Designing a minibinder against a Rhodobacterales antitoxin

The target, a putative toxin-antitoxin system antitoxin component from Rhodobacterales, possibly a single domain: MLQPIPMTPAAPARPDLTPGESAAAARAVVNLFRLWGLDDAEARACLGGLPARTWARWKTGATGRIDRDLATRLSLFLGIHKALRGLFGTDSERVYGWMRRPNAAFGGRSALAMVTEGQMLDLYRLRHYLDAERAG

The starting binder, 88 residues long: DKRNSFKGFIDERPVTKEDEIIYNAFSKLLDANNKEELKEKMKETEKEFKGSKYEKTYKKYVKKAQKAKNIDELLDILFEAYIELKII

Here is the predicted structure of the unmutated complex.
Amino acid sequence: MLQPIPMTPAAPARPDLTPGESAAAARAVVNLFRLWGLDDAEARACLGGLPARTWARWKTGATGRIDRDLATRLSLFLGIHKALRGLFGTDSERVYGWMRRPNAAFGGRSALAMVTEGQMLDLYRLRHYLDAERAG
Amino acid sequence: DKRNSFKGFIDERPVTKEDEIIYNAFSKLLDANNKEELKEKMKETEKEFKGSKYEKTYKKYVKKAQKAKNIDELLDILFEAYIELKII
């Protein structure tokens, strides 16, 4: 059986988040990035170059308006974390540390190195990779 | 519909016993029919998190929920609680 399996989209971040849900997602991602050990520059890069002042406000819980592109990025990071918990369960060191570990699937780079380029496509690729690892 | 969106967001198989606790609690909470019932169920559900790393965080959101003025605000609080618990 060598035919390509039809690509089911990564479990969609689905449905569009309300403004309140987007704000909650932003506060959660601030906490997630802290657990991943990201510094401010890395966090901002993951979010597509989020301005430093905006990131500083998010760290206080004041998220302001969150546009659709940014909300989508937030959902993808929460989905990536969900996939990591699925892979590593209660092994917190692996759940939170995996993003920095060199990975042969990424040519010896870490997943973090890949997604700090800030492109939306890289987030979808990472989410898909992790979903495939769980399935298979 | 905000309730259906939320149900879709949590409709996933738990992968750990910790995730199972969260999944079971929030699935039951989303069966509440109105604001008053949901507030009551949230208080009752504190026992499901007693002694866990989730207890303090969940209790914080139960307190916030008591101040909610309508079901939409309450669902926003519940969503944030769910998301935060799933991070820790």

The site is mostly helical. Target Ala24, Ala25, Ala28, Leu32 and Leu78 offer nonpolar surface, while Glu21, Arg27, Lys82 and Arg85 supply charges, and a loop from Arg14 to Thr18 adds to the site. The binder lays its fifth helix across the nonpolar part. Every structure and outcome here is computed, not measured. We compare each variant with the incumbent, the best design so far, and mutations are always in the binder.

Binder Lys2 grazes target Thr18 and Glu21, and binder Glu12 forms a salt bridge with target Lys82. Does changing Lys2 to Tyr and Glu12 to Ile leave affinity intact?

Prediction: No, affinity drops sharply, and the binder cannot be placed with confidence. Isoleucine cannot pair with lysine, a plausible cause, although the tyrosine may contribute.

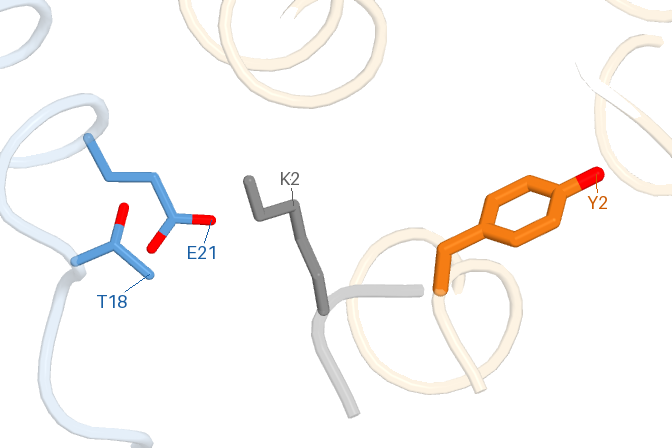
Lys2 to Tyr, laid onto the earlier pose, with the old side chain gray, the new one orange, and target Thr18 and Glu21 blue. The close-ups each come from a single predicted structure, whose polar contacts are dashed; the text counts only contacts that most of the models share.

Now take Glu12 to Gln, at the same salt bridge, with Asp76 to Ser, where the aspartate brushes target Thr18, Gly20 and Glu21. Would you say this variant binds less or more avidly than the incumbent?

Prediction: Far less avidly, with no reliable pose. Glutamine keeps roughly the shape of glutamate, so charge may be what counts opposite target Lys82, but the second mutation clouds that inference.

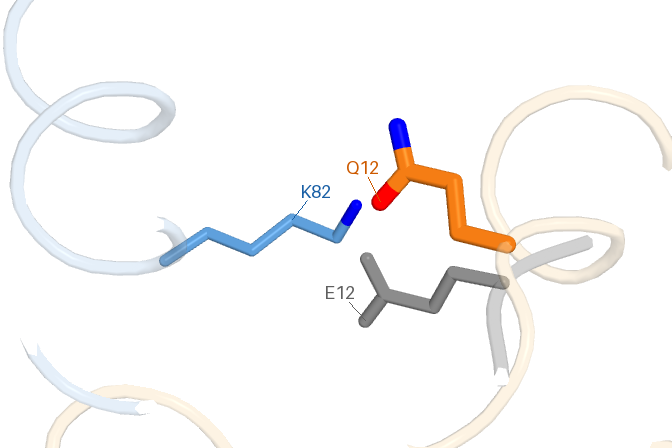
Glu12 to Gln beside target Lys82.

Binder Val15 rests on target Gly86. Binder Ile87 lies against target Asn31 and Leu32, with a backbone hydrogen bond to Tyr96. Is Val15 to Glu with Ile87 to Thr harmful or helpful to the complex?

Prediction: Very harmful. No convincing complex forms. Both mutations put polar groups where nonpolar ones meet the target, and burying those is probably costly.

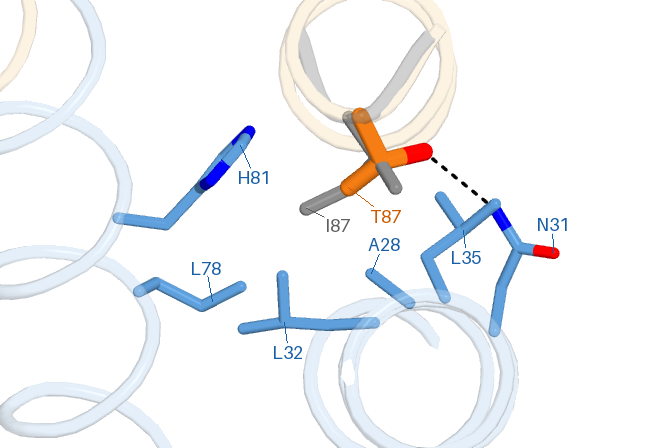
Ile87 to Thr among target Ala28, Asn31, Leu32, Leu35, Leu78 and His81.

Binder Glu18 lightly contacts target Arg85 and Thr90, while Ile83, in the fifth helix, sits on target Ala28 and Leu78. Is Glu18 to Asp with Ile83 to Leu deleterious to binding?

Prediction: No, it is advantageous, and this variant becomes the incumbent. Binder Asp18 keeps the same faint contacts, while Leu83 adds target Ala24 and Ala25. Leucine branches farther from the backbone and may fit these small residues better, though neither mutation is tested alone.

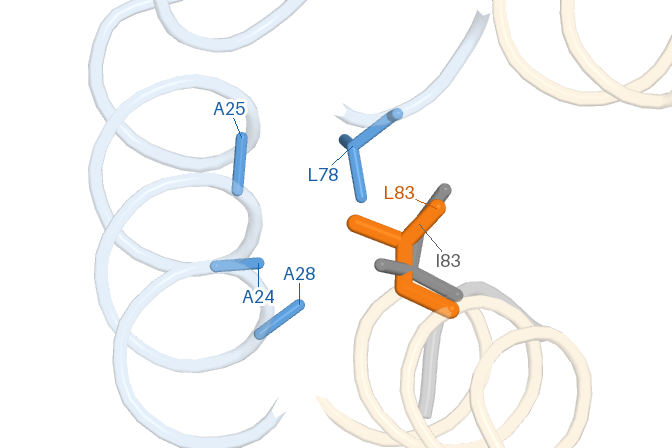
Ile83 to Leu with target Ala24, Ala25, Ala28 and Leu78.

Leu83 now covers that alanine patch, and binder Phe79, one turn away, lies on target Glu21 and Ala24. Were the binder to carry Phe79 to Lys and Leu83 to Val, how would it fare?

Prediction: Likely far worse than the incumbent, with no dependable placement. Losing the ring and shortening its neighbor presumably strips nonpolar surface from the middle of the interface.

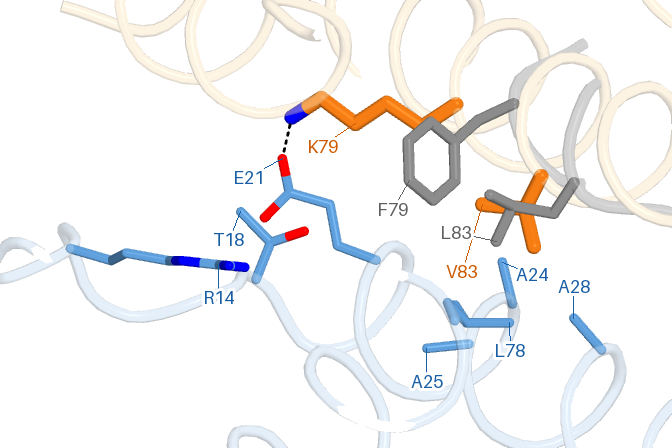
Leu83 to Val and Phe79 to Lys near target Glu21, Ala24, Ala25, Ala28 and Leu78.

Target Arg85 receives a salt bridge from binder Asp19 and a hydrogen bond from binder Tyr54. Would you classify Asp19 to Arg with Tyr54 to Thr as affinity-enhancing, affinity-reducing or neutral?

Prediction: About neutral, so the incumbent stays. Arg19 lies against target Arg85 despite their like charges, and Thr54 makes no lasting contact. Binder Thr16 shifts from target Arg85 to Gly89 and Thr90, and backbone bonds from binder Lys86 to target Arg85 and from Ile87 to target His81 disappear. New packing may compensate, but the contacts do not really explain this tolerance.

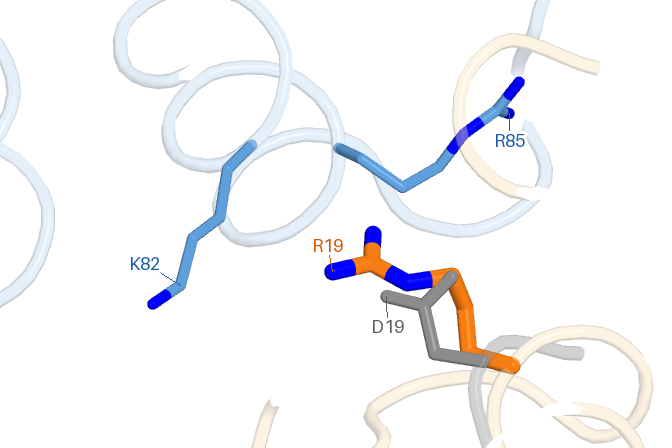
Asp19 to Arg beside target Lys82 and Arg85.

Binder Arg13 sits near the like charge of target Arg134. Binder Glu80 leans on target Ala24 and Arg27, forming a salt bridge with the latter. Does affinity survive Arg13 to Asn with Glu80 to Tyr?

Prediction: No, it falls steeply. Asn13 only grazes target Lys82, and binder Phe9 leaves target Arg14. Tyr80 keeps the packing but loses the salt bridge, which suggests that packing alone is insufficient here.

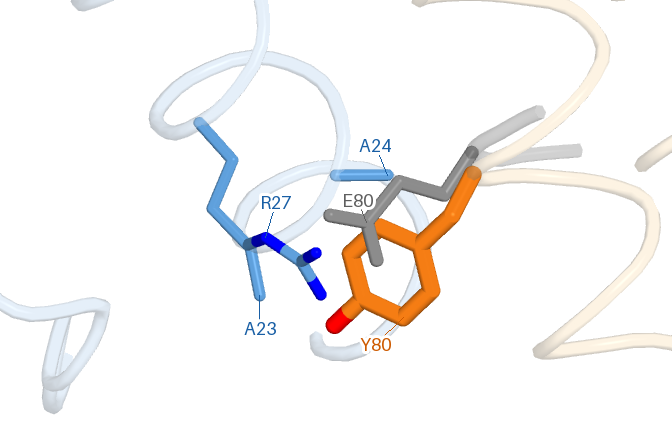
Glu80 to Tyr with target Ala23, Ala24 and Arg27.

Consider Glu80 to Ala, again opposite target Arg27, with Ile22 to Val, where the isoleucine just reaches target Arg85. Is binding less avid or more?

Prediction: Much less avid. Val22 has no persistent contact, and Ala80 merely brushes target Ala24. Since Ile22 contributes little contact, the lost glutamate is the likelier cause.

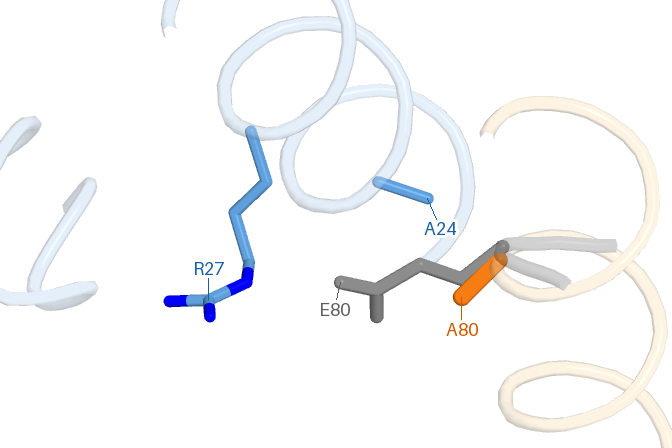
Glu80 to Ala with target Ala24 and Arg27.

Gly8, in the binder's first helix, skims target Arg14, and Leu83 spans the alanine patch and target Leu78. Does Gly8 to Pro with Leu83 to Ile harm or help the complex?

Prediction: It harms it greatly. Ile83 retains only target Ala24 and Ala28, Pro8 holds no contact, and binder Phe9 loses target Leu17. The fall exceeds the earlier gain made with leucine, so proline may also be distorting its helix.

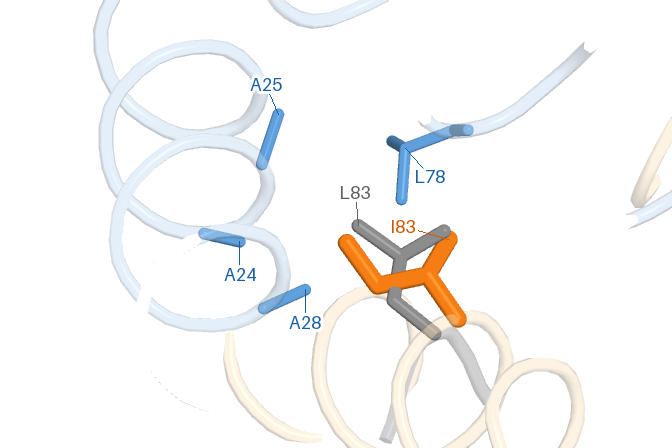
Leu83 to Ile against target Ala24, Ala25, Ala28 and Leu78.

Next come Asp18 to Glu, at the light contact with target Arg85 and Thr90, and Leu83 to Met, on the alanine patch. Is this pair deleterious to binding?

Prediction: Yes, deleterious. Binder Glu18 touches the same residues faintly, but Met83 keeps only target Ala25, and binder Phe9 loses target Arg14. The flexible, unbranched methionine seems to cover the patch less well.

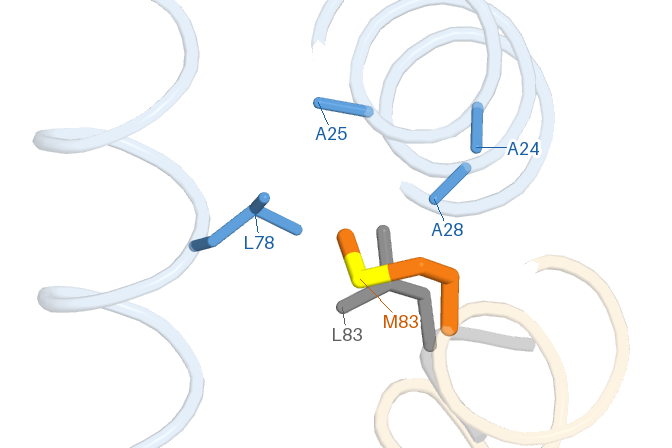
Leu83 to Met against target Ala24, Ala25, Ala28 and Leu78.

Binder Asp19 pairs with target Arg85, and binder Asp76 scarcely meets target Gly20. How would a binder carrying Asp19 to Tyr and Asp76 to Trp fare?

Prediction: Likely far worse than the incumbent, with no trustworthy pose. Position 19 accepts arginine in an earlier variant, so suspicion leans toward the bulky tryptophan crowding the target helix, without clearing the tyrosine.

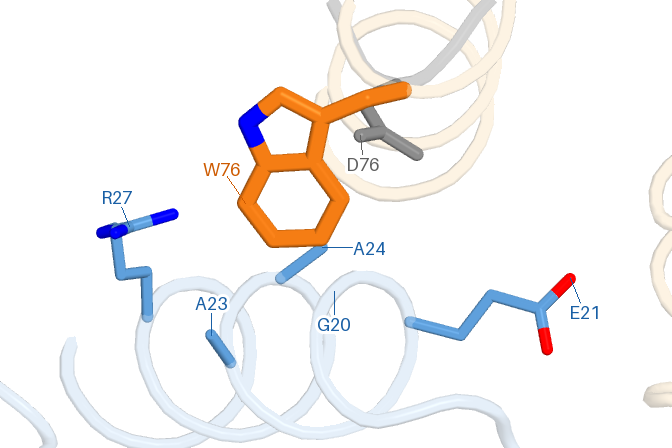
Asp76 to Trp near target Gly20, Glu21, Ala23, Ala24 and Arg27.

Binder Phe79 covers target Glu21 and Ala24, and the terminal Ile88 makes a backbone hydrogen bond to target Tyr96. Is Phe79 to Arg with Ile88 to Val affinity-enhancing, affinity-reducing or neutral?

Prediction: Strongly affinity-reducing, and the binder's position becomes uncertain. Valine could still make a backbone bond, so trading the aromatic ring for a charged chain is the more probable cause.

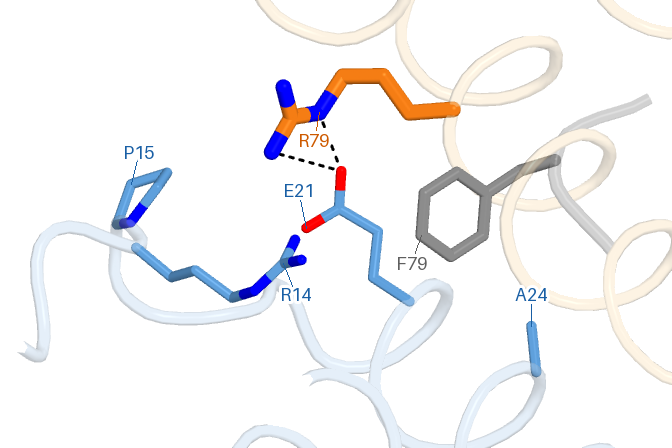
Phe79 to Arg near target Arg14, Pro15, Glu21 and Ala24.

Take Asp76 to Glu, at the slight contact with target Gly20, and Leu83 to Phe, over the target's alanines. Do these leave affinity intact?

Prediction: No, affinity drops heavily, and no clear pose emerges. The change at 76 preserves charge, whereas a rigid ring at 83 may hold the helices apart.

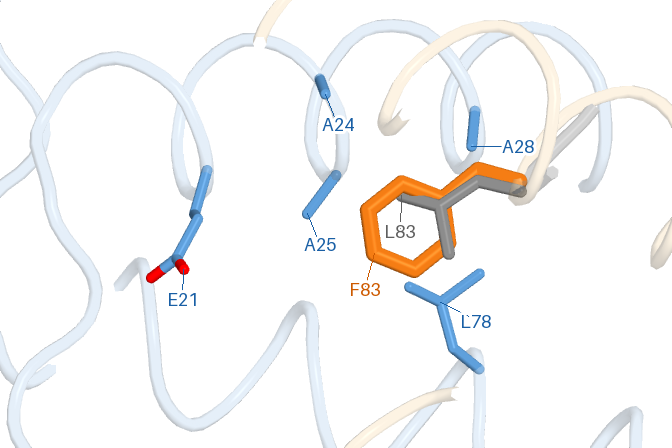
Leu83 to Phe with target Glu21, Ala24, Ala25, Ala28 and Leu78.

Suppose Leu83 to Phe, on the same patch, comes instead with Glu80 to Ser, replacing the partner of target Arg27. Can you tell whether this binds less or more avidly than the incumbent?

Prediction: Far less avidly, again without a credible pose. Crowding and a missing salt bridge are both plausible, and this variant cannot separate them.

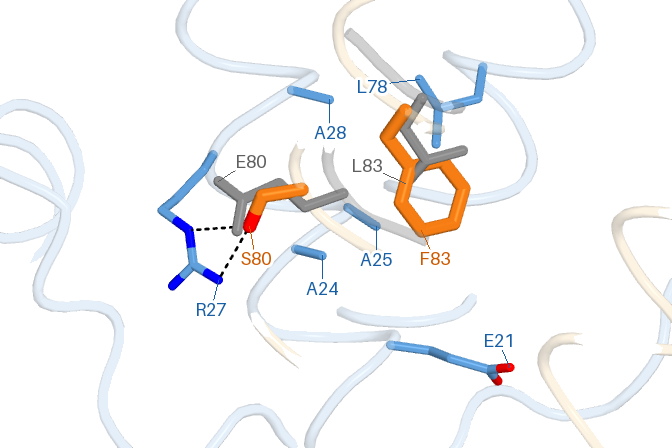
Leu83 to Phe and Glu80 to Ser near target Ala24, Ala25, Arg27, Ala28 and Leu78.

In the incumbent, Ile87 nestles among target Ala28, Asn31, Leu32 and His81, with backbone bonds to His81 and Tyr96. Binder Ile88 also bonds to Tyr96. Is Ile87 to Asn with Ile88 to Asp helpful or harmful?

Prediction: Severely harmful, leaving no well-defined complex. As with threonine, a polar residue at 87 probably suits this largely nonpolar pocket poorly, and the extra terminal charge may add to the cost.

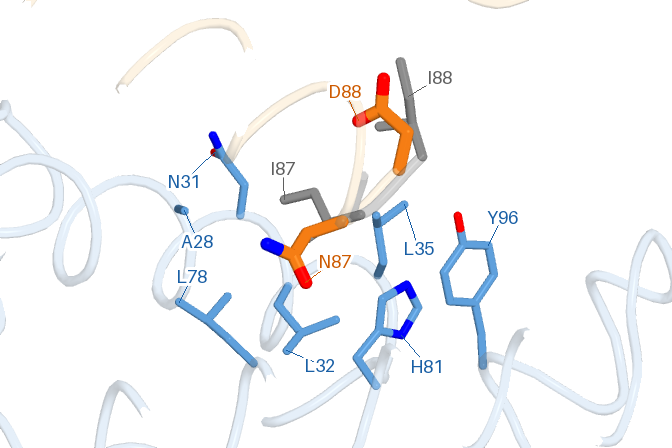
Ile87 to Asn and Ile88 to Asp, laid onto the earlier pose, near target Asn31, Leu32, His81 and Tyr96.

In the binder's first helix, Ser5 hydrogen-bonds to target Glu21, and Phe9 rests on target Arg14 and Leu17. Does binding suffer from Ser5 to Arg with Phe9 to Tyr?

Prediction: No, it benefits, and both mutations enter the incumbent. Arg5 forms a salt bridge with target Glu21, lies along Thr18 and bonds to the backbone of Asp16. Tyr9 keeps only target Arg14, binder Leu83 loses target Leu78, and binder Lys86 loses its backbone bonds to target His81 and Arg85. Arginine's reach and charge may outweigh these losses, though the credit belongs to the pair.

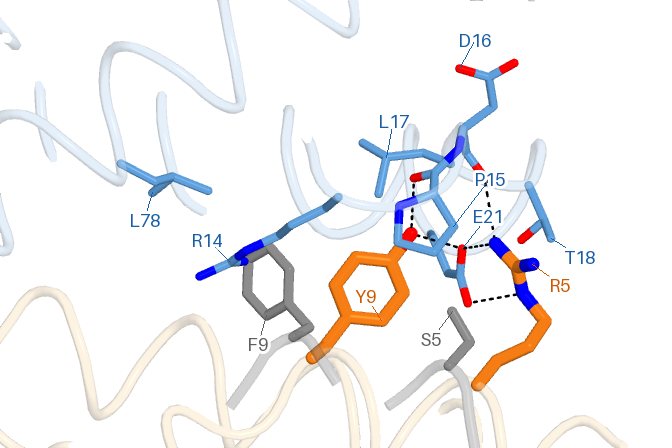
Ser5 to Arg and Phe9 to Tyr beside target Arg14, Asp16, Leu17, Thr18 and Glu21.

Binder Val15, in a loop, now contacts target Lys82 and Gly86, while Glu84, in the fifth helix, hardly reaches target Asn31. How would you classify Val15 to Ala with Glu84 to Met: enhancing, reducing or neutral?

Prediction: Affinity-enhancing, giving a new incumbent. Ala15 only skims target Gly86 and Arg134, but Met84 stretches across target Arg27, Ala28 and Asn31. Binder Leu83 regains target Leu78, and backbone bonds form from binder Gly8 and Lys86 to target Arg14 and His81, respectively. Methionine plausibly widens the nonpolar face, although the smaller alanine may also help the binder settle.

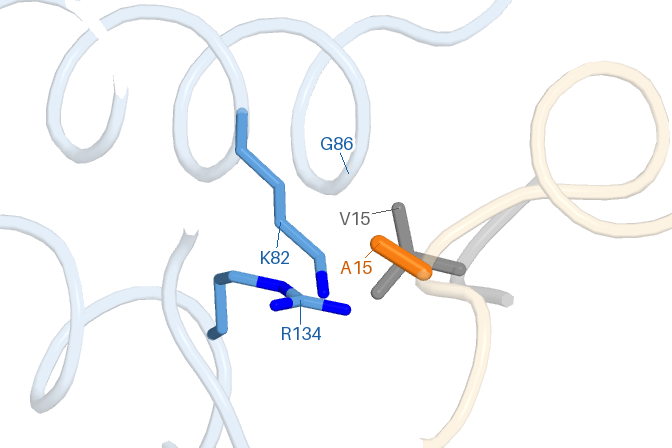
Val15 to Ala near target Lys82, Gly86 and Arg134.

Binder Phe79 still lies on target Glu21 and Ala24, while binder Ala81 has no regular target contact. With Phe79 to Tyr and Ala81 to Val, how would the binder fare?

Prediction: Likely on par with the incumbent, which stays. Tyr79 preserves the packing, suggesting that either ring serves, and Val81 remains out of contact. Binder Tyr9 gains target Glu21, binder Asp11 replaces Glu12 opposite target Lys82, and the backbone bonds just gained by Gly8 and Lys86 vanish, changes that may cancel.

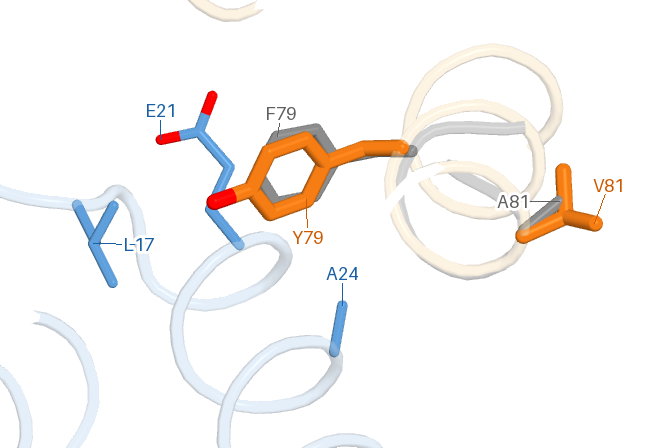
Phe79 to Tyr and Ala81 to Val, with target Leu17, Glu21 and Ala24.

The best design overall carries Ser5 to Arg, Phe9 to Tyr, Val15 to Ala, Glu18 to Asp, Ile83 to Leu and Glu84 to Met. It is predicted to bind far better than the start, with a confidently modelled interface.

Its sequence: DKRNRFKGYIDERPATKDDEIIYNAFSKLLDANNKEELKEKMKETEKEFKGSKYEKTYKKYVKKAQKAKNIDELLDILFEAYLMLKII

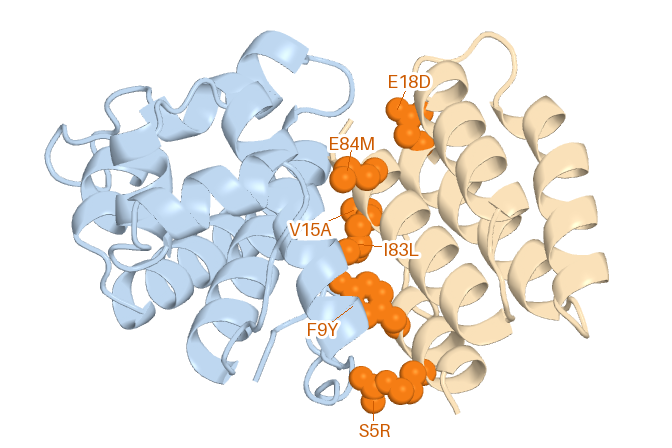
The final complex, with the target pale blue, the binder pale orange, and side chains that differ from the start as orange spheres.

What, then, does this target want? The predictions favor a nonpolar helical face: an aromatic ring at binder position 79, leucine at 83 over the target's alanines, methionine at 84, and isoleucine at 87 beside target Leu32, with the binder's end making backbone bonds to target His81 and Tyr96. Around that face they favor complementary charges: binder Glu80 for target Arg27, an acid such as Glu12 for target Lys82, and Arg5 for target Glu21, with binder Tyr9 against the target's loop. The side chains facing target Arg85 appear more negotiable.

The predictions disfavor positive charge at 79, polar residues at 87, loss of the acid at 12 or 80, proline at 8, and valine, isoleucine, methionine or phenylalanine in place of Leu83. Every variant altering Asp76 also fares badly. Because all the mutations come in pairs, each preference is an inference, firmest where several variants agree, as at binder positions 80 and 83.